# Editing a helical minibinder against a tRNA-specific adenosine deaminase

The binder covers a stretch of loops and short helices on the tRNA-specific adenosine deaminase of Parcubacteria group bacterium ADurb.Bin216. This surface mixes nonpolar side chains with polar groups and exposed backbone, and the 80-residue binder meets it with its second and third helices. All structures are computed models, and whether an edit strengthens, weakens or maintains binding is likewise calculated, not measured.

Target sequence: MSKDLWFYSIALAVSKQSKCLSRQIGAILVRDDSVIAQGYNGPARGIPHCDTRHIIDPHLYNTNMVFSGVRCPRHDLGFNSGEGLHLCIAAHAERNCIANAARNGVCTLNTTMYLTCEVPCKDCLSEIINAGITELVVTSKDGYDSMGEFILSHSDLVVRVYGDKL

Starting binder: NEYDLDEDLLKLFRRGQREARASSVKSIKNQLINIENFARRYQRARRDPDYDPREVARLRKYLRQGIRILLARVEEARRQ

Backbone model:
């Protein structure tokens, strides 16, 4: 098994902890072939997940909708993928991975981040760069935005796609 | 008690059901449906031996809170 496939399988296992009803995304940090931090997308610790928050979050219960509890509230409200993100309460897997490293006292300098998704948004890219992560492995570079492209063109961060078919 | 709720929570839940069902306001009726679906989720979580007990306690807290929000909305609607 290649290193890329091996680390993807670990990041994928991490993603299965996500309770997001839209996408389950996992991230790991690796240094010297050891996993040193992990994160998956979801709301901050103690904050209700989307299968539960619709009965207590006024941003949802004031919409007067019946929520399925099994689909993302944005989808229940009729938003397409990537729309209605102002109603999303989840932090991204990339950012949660970095925050988990920080809370555990783990240095993030000169590491590789493995993701189970495509190129992150500009906000996540900026945090990855500021954390001193030097390599980012993603499932695809397709469709990543022009602001992210600008940020990457001025950074030493290496962004690459997994070498094996997943 | 089709939701298998403990006695204290059941009393509050039944009050929420009675008052919301008596309301003519569609959004209040929809909120009751959401709460009833959540009560089934709480029941399933209690019956799953692998479910984290801290998460079960959190679900009970949210169900109670949701019922209280529903009752507050019924009261607000009466005053309008």
């Amino acid at each position: 098994m290649s290193k890329d496939l091996w680390f993807y399988s670990i990041a994928l296992a991490v993603s299965k902890q996500s309770k997001c009803l839209s996408r389950q995304i996992g991230a790991i940090l690796v240094r010297d072939d050891s996993v040193i931090a992990q994160g998956y997308n979801g709301p901050a610790r103690g904050i209700p997940h989307c299968d539960t928050r619709h009965i207590i979050d006024p941003h949802l219960y004031n919409t007067n909708m019946v929520f399925s509890g099994v689909r993302c509230p944005r989808h229940d409200l009729g938003f397409n993928s990537g729309e209605g993100l102002h109603l999303c309460i989840a932090a991204h897997a990339e950012r949660n991975c970095i925050a988990n490293a920080a809370r555990n006292g783990v240095c993030t300098l000169n590491t590789t981040m493995y993701l189970t998704c495509e190129v992150p948004c500009k906000d996540c890219l900026s945090e990855i760069i500021n954390a001193g992560i030097t390599e980012l492995v993603v499932t695809s570079k397709d469709g990543y935005d022009s602001m992210g492209e600008f940020i990457l063109s001025h950074s030493d961060l290496v962004v690459r796609v997994y070498g094996d078919k997943l | 008690n089709e939701y298998d709720l403990d006695e204290d929570l059941l009393k509050l839940f039944r009050r929420g059901q009675r008052e919301a069902r008596a309301s003519s306001v569609k959004s209040i009726k929809n909120q009751l449906i959401n709460i009833e679906n959540f009560a089934r989720r709480y029941q399933r979580a209690r019956r799953d031996p692998d479910y984290d007990p801290r998460e079960v306690a959190r679900l009970r807290k949210y169900l109670r809170q949701g019922i209280r929000i529903l009752l507050a909305r019924v009261e607000e609607a009466r005053r309008q």

Edited residues always belong to the binder. Each candidate is built on and compared with the baseline, the best design so far.

## Asn34 to Leu, Gln65 to Met

Asn34, on helix 2, lies against target His54 and Val66 and hydrogen bonds to the backbone of target Met65 and Phe67. Gln65, on helix 3, rests on target Ile56.

The candidate comes out far behind in the prediction. The new methionine keeps the Ile56 contact, and Leu34 touches target His54, Val66 and Phe67, but the backbone hydrogen bonds are gone. Leucine has no amide to supply them, which is the likelier cause.

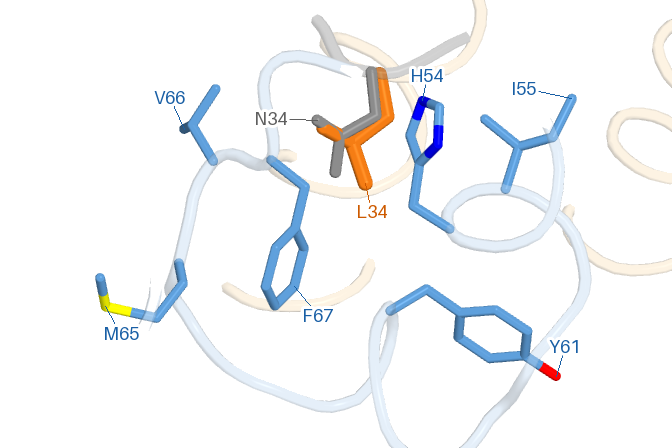
Asn34 to Leu near target His54, Met65, Val66 and Phe67, with the old side chain gray, the new one orange and target residues blue. Here and below, any dashes link polar atoms that lie close in one sampled model; only those that persist from model to model count as bonds in the text.

## Ser27 to Leu, Gln65 to Glu, Arg73 to Gln

Ser27 touches target Asn64, and Gln65 touches target Ile56. Arg73 leans on target Tyr61 and hydrogen bonds to its backbone and to Asn64.

This candidate is ahead in the prediction and becomes the baseline. Leu27 spans target Asn62 and Asn64, Glu65 stays on Ile56, and Gln73 only grazes the surface. Binder Asn30 gains a hydrogen bond to target Asn64, and binder Gln31 to the backbone of target Ile55. These gains may outweigh the lost arginine bonds, though no single edit can be credited.

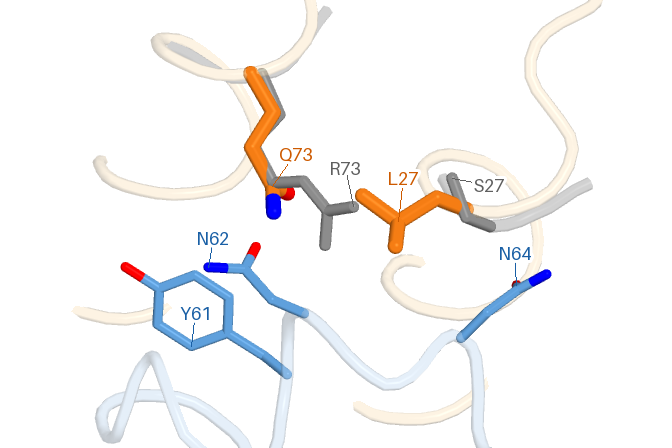
Arg73 to Gln and Ser27 to Leu beside target Tyr61, Asn62 and Asn64.

## Glu55 to Asp, Tyr62 to His, Leu63 to Asn

On helix 3, Tyr62 rests on target Pro48 and Ile56, while Glu55 and Leu63 just brush target Lys19 and Ile55, respectively.

The prediction puts the candidate far behind, with no reliable placement on the target. Making positions 62 and 63 more polar may suit their nonpolar neighbors poorly.

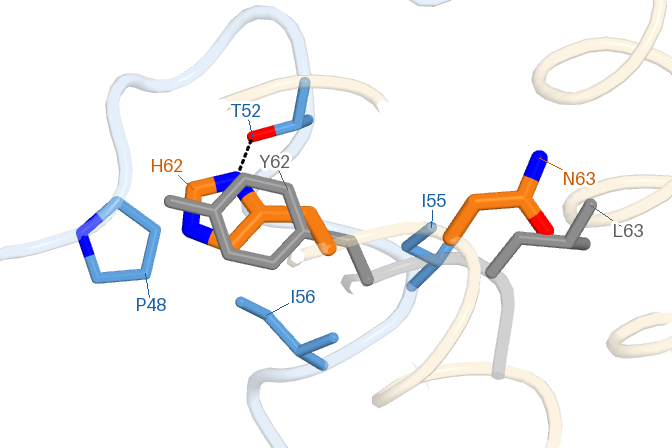
Tyr62 to His and Leu63 to Asn near target Pro48, Ile55 and Ile56.

## Leu27 to Ile, Asn34 to Phe

Leu27 covers target Asn62 and Asn64. Asn34 touches target His54 and bonds to the backbone of Met65 and Phe67.

The pair falls far behind in the prediction, and the binding mode becomes uncertain. Phenylalanine is bulky and cannot replace the amide's hydrogen bonds, so position 34 is again the main suspect.

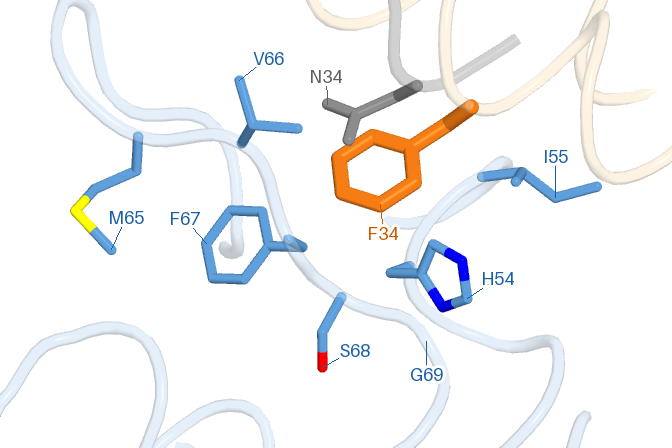
Asn34 to Phe near target His54, Met65, Val66 and Phe67.

## Tyr62 to Leu, Gly66 to Asp, Gln73 to Leu

Tyr62 contacts target Pro48 and Ile56. Gly66 sits at the edge of target Ile55 and Ile56, and Gln73 skims target Tyr61 and Asn62.

In the prediction this candidate ends far behind, without a dependable complex. One possibility is that Asp66 forces a charge against the isoleucines, where glycine leaves room.

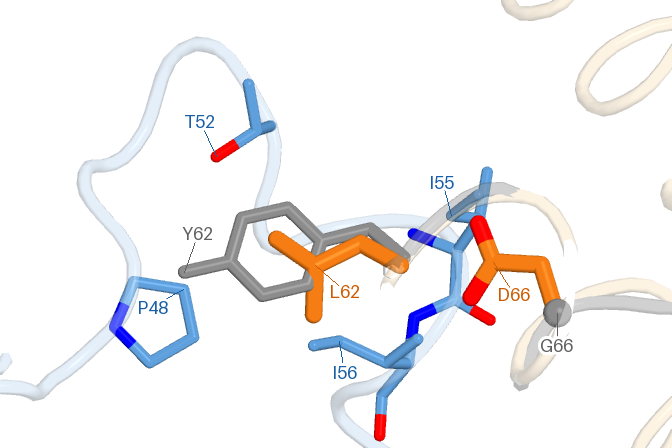
Tyr62 to Leu and Gly66 to Asp, laid onto the earlier design's pose, near target Pro48, Ile55 and Ile56.

## Lys26 to Phe, Arg41 to Trp

Lys26 hardly reaches target Asn64. Arg41, further along helix 2, forms a salt bridge with target Asp51.

The candidate trails far behind in the prediction. Phe26 stays peripheral, while Trp41 lies on target Asp51 and Thr52 without a salt bridge. A large ring may be a poor neighbor for a carboxylate that needs water or a polar partner.

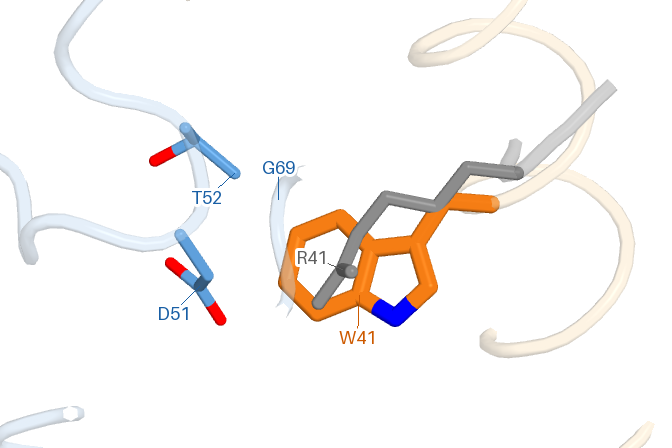
Arg41 to Trp beside target Asp51 and Thr52.

## Gln31 to His, Phe38 to Val

Gln31 hydrogen bonds to the backbone of target Ile55 and touches Tyr61. Phe38 lies over target Thr52 and Ile55.

Together the edits come out ahead in the prediction, and both enter the baseline. His31 keeps the glutamine's contacts and also settles against Ile55, while the smaller Val38 still reaches Thr52 and Ile55. A closer fit around Ile55 is a plausible reason, with either edit possibly responsible.

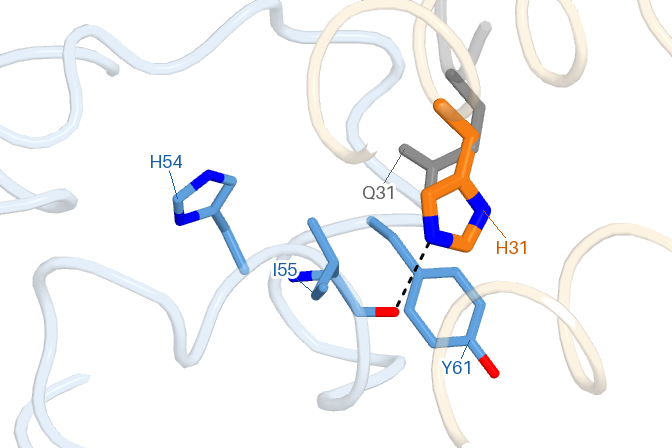
Gln31 to His near target His54, Ile55 and Tyr61.

## Arg41 to Gly, Leu63 to Phe

Arg41 now rests on target Asp51 and bonds to the backbone of target Gly69. Leu63 has only glancing contact with target Ile55.

The prediction is about level, so the baseline stays. Gly41 makes no lasting contact, and Phe63 remains marginal. The arginine seems dispensable here, which suggests that tryptophan's earlier trouble may have been bulk more than lost charge.

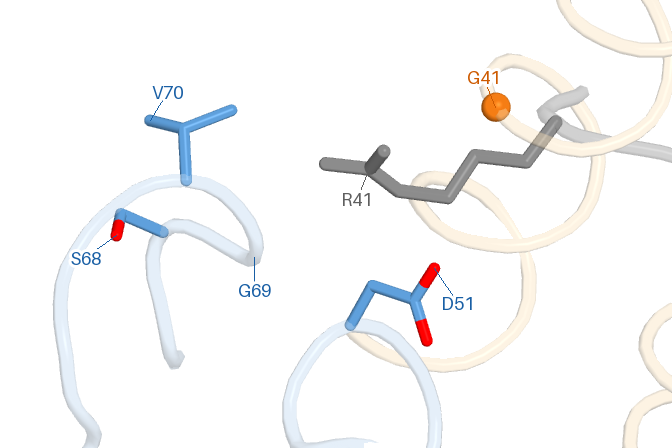
Arg41 to Gly near target Asp51 and Gly69.

## Asn34 to His, Leu63 to Gln

Asn34 sits against target His54 and Val66, bonded to the backbone of Met65 and Phe67. Leu63 skirts target Ile55.

This pair lands far behind in the prediction and finds no convincing position. Histidine can hydrogen bond, but its ring probably cannot reproduce asparagine's geometry. A polar residue at 63 may also contribute.

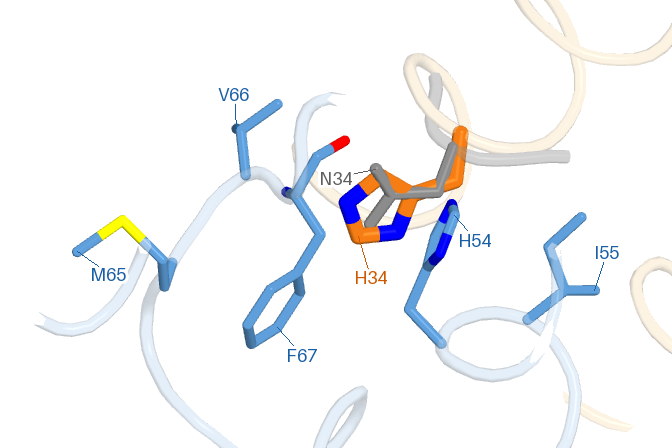
Asn34 to His near target His54, Met65, Val66 and Phe67.

## Lys26 to Ile, Asn30 to His

Lys26 lies on the fringe of target Asn64. Asn30 hydrogen bonds to that residue, backbone included, and touches target Val66.

The candidate roughly ties in the prediction and is not kept. Ile26 stays on the fringe, and His30 reproduces the asparagine's contacts, so this site appears to accept either polar group.

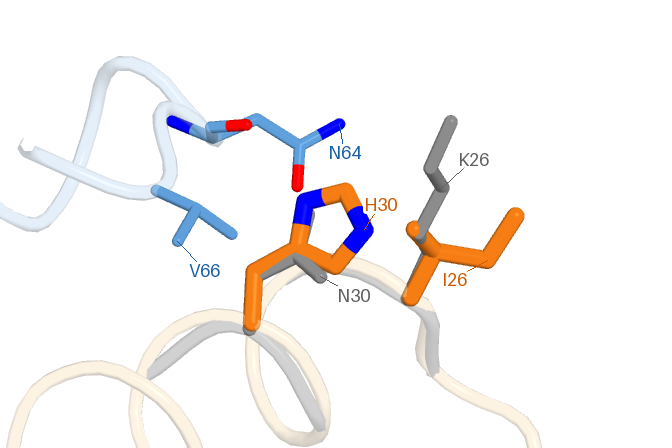
Asn30 to His and Lys26 to Ile beside target Asn64 and Val66.

## Ile35 to Met, Arg41 to Phe, Gly66 to Lys

Ile35 presses on target Ile55, Arg41 contacts target Asp51 and Gly69, and Gly66 borders target Ile55 and Ile56.

These edits leave the candidate far behind in the prediction, with no trustworthy arrangement of the chains. An aromatic ring at 41 and a charge at 66 both echo earlier losses, but their effects cannot be separated from that of Met35.

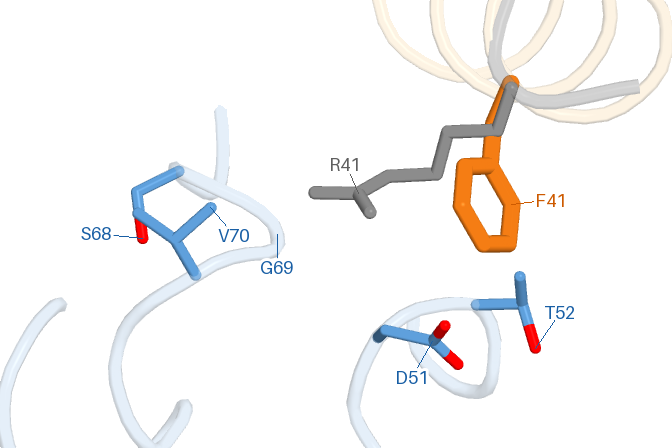
Arg41 to Phe, laid onto the earlier design's pose, near target Asp51, Thr52 and Gly69.

## Asn30 to His, Tyr62 to Thr, Ile69 to Leu

Asn30 bonds to target Asn64 and touches Val66. Tyr62 covers target Pro48 and Ile56 and bonds to the backbone of Gly46. Ile69 rests on target Ile56 and Tyr61.

The candidate draws about even in the prediction, leaving the baseline unchanged. His30 keeps the Asn64 bonds, Leu69 keeps its partners, and Thr62 shifts onto target Thr52, Ile55 and Ile56. Binder Arg58 gains a salt bridge with target Asp51, and binder Gln73 a hydrogen bond to target Asn62, perhaps offsetting the tyrosine's lost contacts.

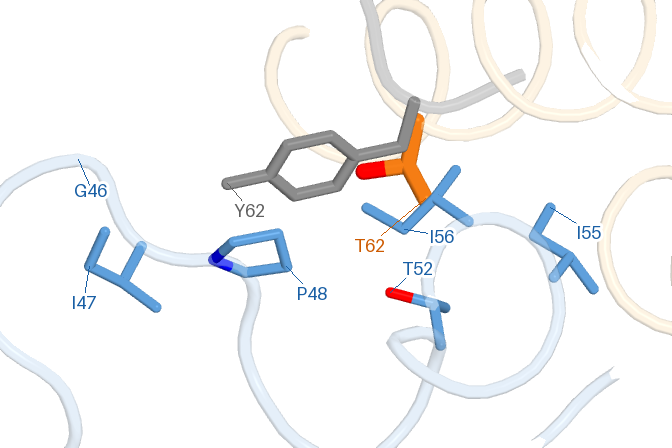
Tyr62 to Thr near target Gly46, Pro48, Thr52, Ile55 and Ile56.

## Ile35 to Tyr, Glu55 to Trp

Ile35 contacts target Ile55, and binder Glu55 only just reaches target Lys19.

The prediction places this candidate behind. Tyr35 still meets target Ile55, and Trp55 lies against target Lys19 and His49. Contact is added without predicted benefit, and the contacts do not explain the loss.

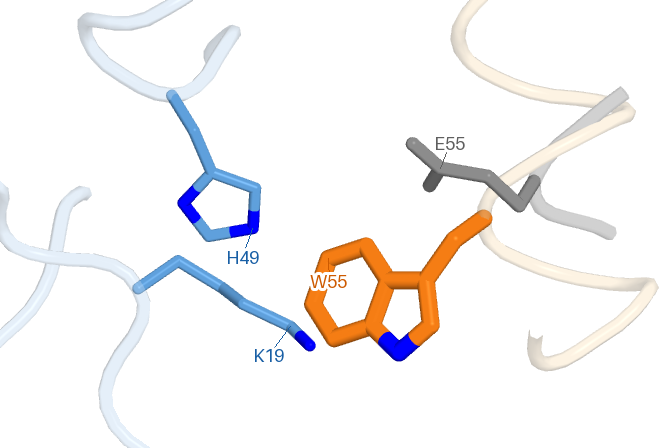
Glu55 to Trp beside target Lys19 and His49.

## Arg41 to Gln, Tyr62 to Leu

Arg41 touches target Asp51 and bonds to the Gly69 backbone. Tyr62 lies on target Pro48 and Ile56 and bonds to the Gly46 backbone.

The pair moves ahead in the prediction and forms the new baseline. Gln41 hydrogen bonds to Asp51, and Leu62 fits against target Pro48, Thr52 and Ile56. Binder Arg58 gains a salt bridge with Asp51 and a hydrogen bond to Thr52. Since Arg58 also engaged alongside Thr62, a smaller residue at 62 may give it room. The earlier loss involving Leu62 probably came from its companion edits.

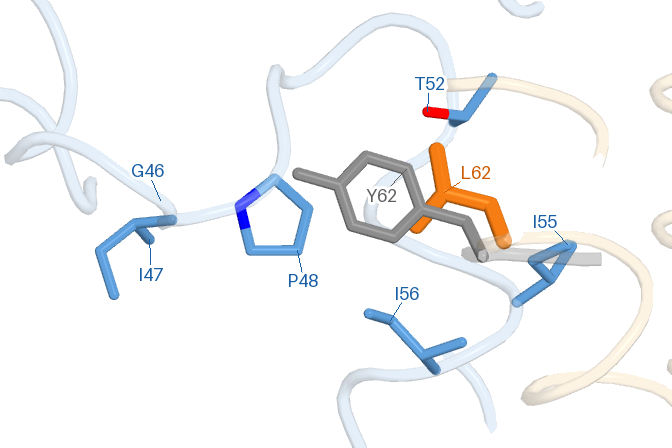
Tyr62 to Leu near target Pro48, Thr52 and Ile56.

## Ile35 to Arg, Leu59 to Val, Leu63 to Tyr

Ile35 rests on target Ile55. Leu59 and Leu63 lightly touch target Thr52 and Ile55, respectively.

The candidate drops far behind in the prediction, and its docking is unresolved. Arginine would bring a charge against nonpolar Ile55, though changing the leucines could also disturb the binder's own packing.

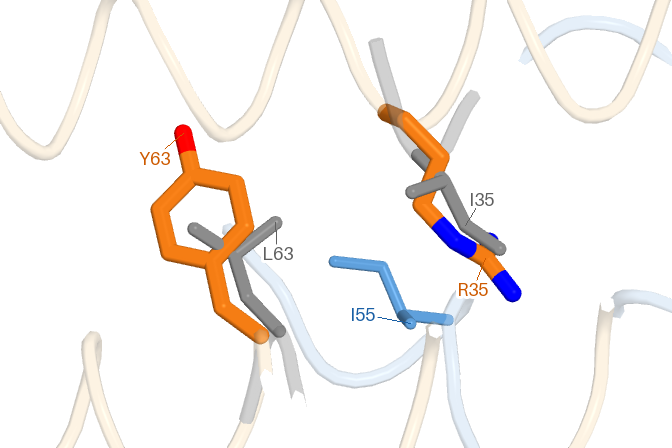
Ile35 to Arg and Leu63 to Tyr beside target Ile55.

## Asn30 to Glu, Val38 to Ile, Leu59 to Arg

Asn30 bonds to target Asn64 and touches Val66. Val38 sits on target Thr52 and Ile55, and Leu59 grazes Thr52.

This combination comes out far behind in the prediction. Ile38 keeps the same partners and Arg59 forms a salt bridge with target Asp51, but binder Gln41 loses its bond there. Glu30 touches Asn64 without hydrogen bonding. Unlike asparagine or histidine, charged glutamate cannot donate a hydrogen bond, which may explain part of the loss.

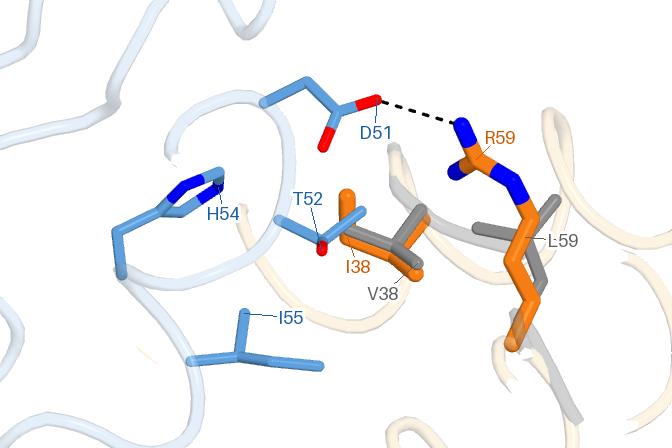
Val38 to Ile and Leu59 to Arg near target Asp51, Thr52 and Ile55.

## Asn37 to Gln, Ile69 to Tyr

Asn37 is in faint contact with target Val66 and Phe67. Ile69 lies against target Ile56 and Tyr61.

The candidate finishes behind in the prediction. Gln37 adds hydrogen bonds to target His54 and the backbone of Phe67 and Ser68, and Tyr69 keeps the isoleucine's partners. However, binder His31 loses its packing against target Ile55, and binder Gln41 shifts its bond to the backbone of target Asp51. The larger side chains may unsettle the existing fit.

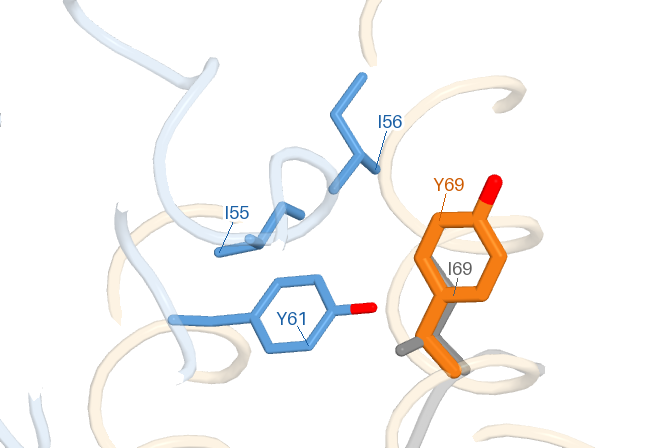
Ile69 to Tyr near target Ile55, Ile56 and Tyr61.

## Lys26 to Gln, Glu65 to Leu

Lys26 scarcely meets target Asn64, and Glu65 rests on target Ile56.

The prediction shows little difference, and the baseline stands. Both new residues keep the old contacts, suggesting that neither position depends on its charge.

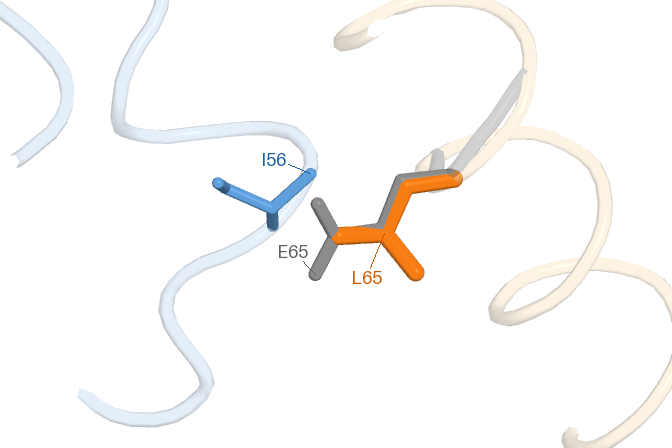
Glu65 to Leu beside target Ile56.

## What this target wants from a binder

The best design carries Ser27 to Leu, Gln31 to His, Phe38 to Val, Arg41 to Gln, Tyr62 to Leu, Gln65 to Glu and Arg73 to Gln. It comes out far ahead of the start in the prediction, with a confidently modelled interface.

Final binder: NEYDLDEDLLKLFRRGQREARASSVKLIKNHLINIENVARQYQRARRDPDYDPREVARLRKLLREGIRILLAQVEEARRQ

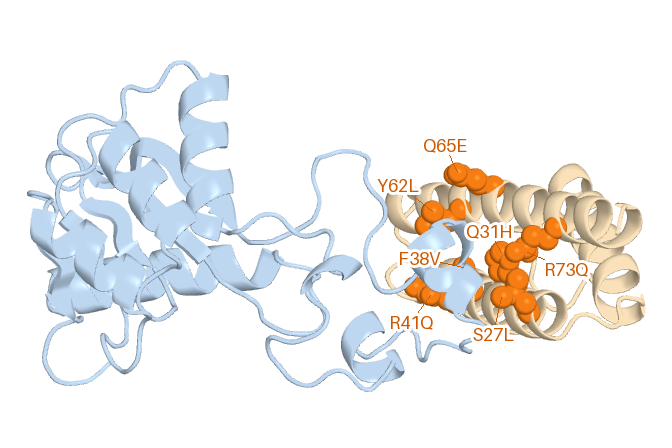
The final complex, with the target pale blue, the binder pale orange and side chains that differ from the start as orange spheres.

The predictions favor precise polar contacts along the target loop from Asn64 to Phe67. Binder Asn34 bonds to its backbone, and every candidate replacing it falls far behind, although always with another edit present. Position 30 suits a hydrogen bond donor, asparagine or histidine, with Leu27 and Ile33 packing nearby.

Over target Pro48, Thr52, Ile55, Ile56 and Tyr61, the predictions favor modest aliphatic side chains: binder Ile35, Val38, Leu62 and Ile69. Binder His31 combines packing with a bond to the Ile55 backbone. Target Asp51 is served by polar partners, binder Gln41 and Arg58. Binder positions 26 and 65 appear more tolerant.

Because edits came in groups, the cautions are inferences. The predictions disfavor aromatic bulk at binder positions 35, 41 and 69, charge at 30, 35 and 66, and extra contacts gained at the expense of established ones.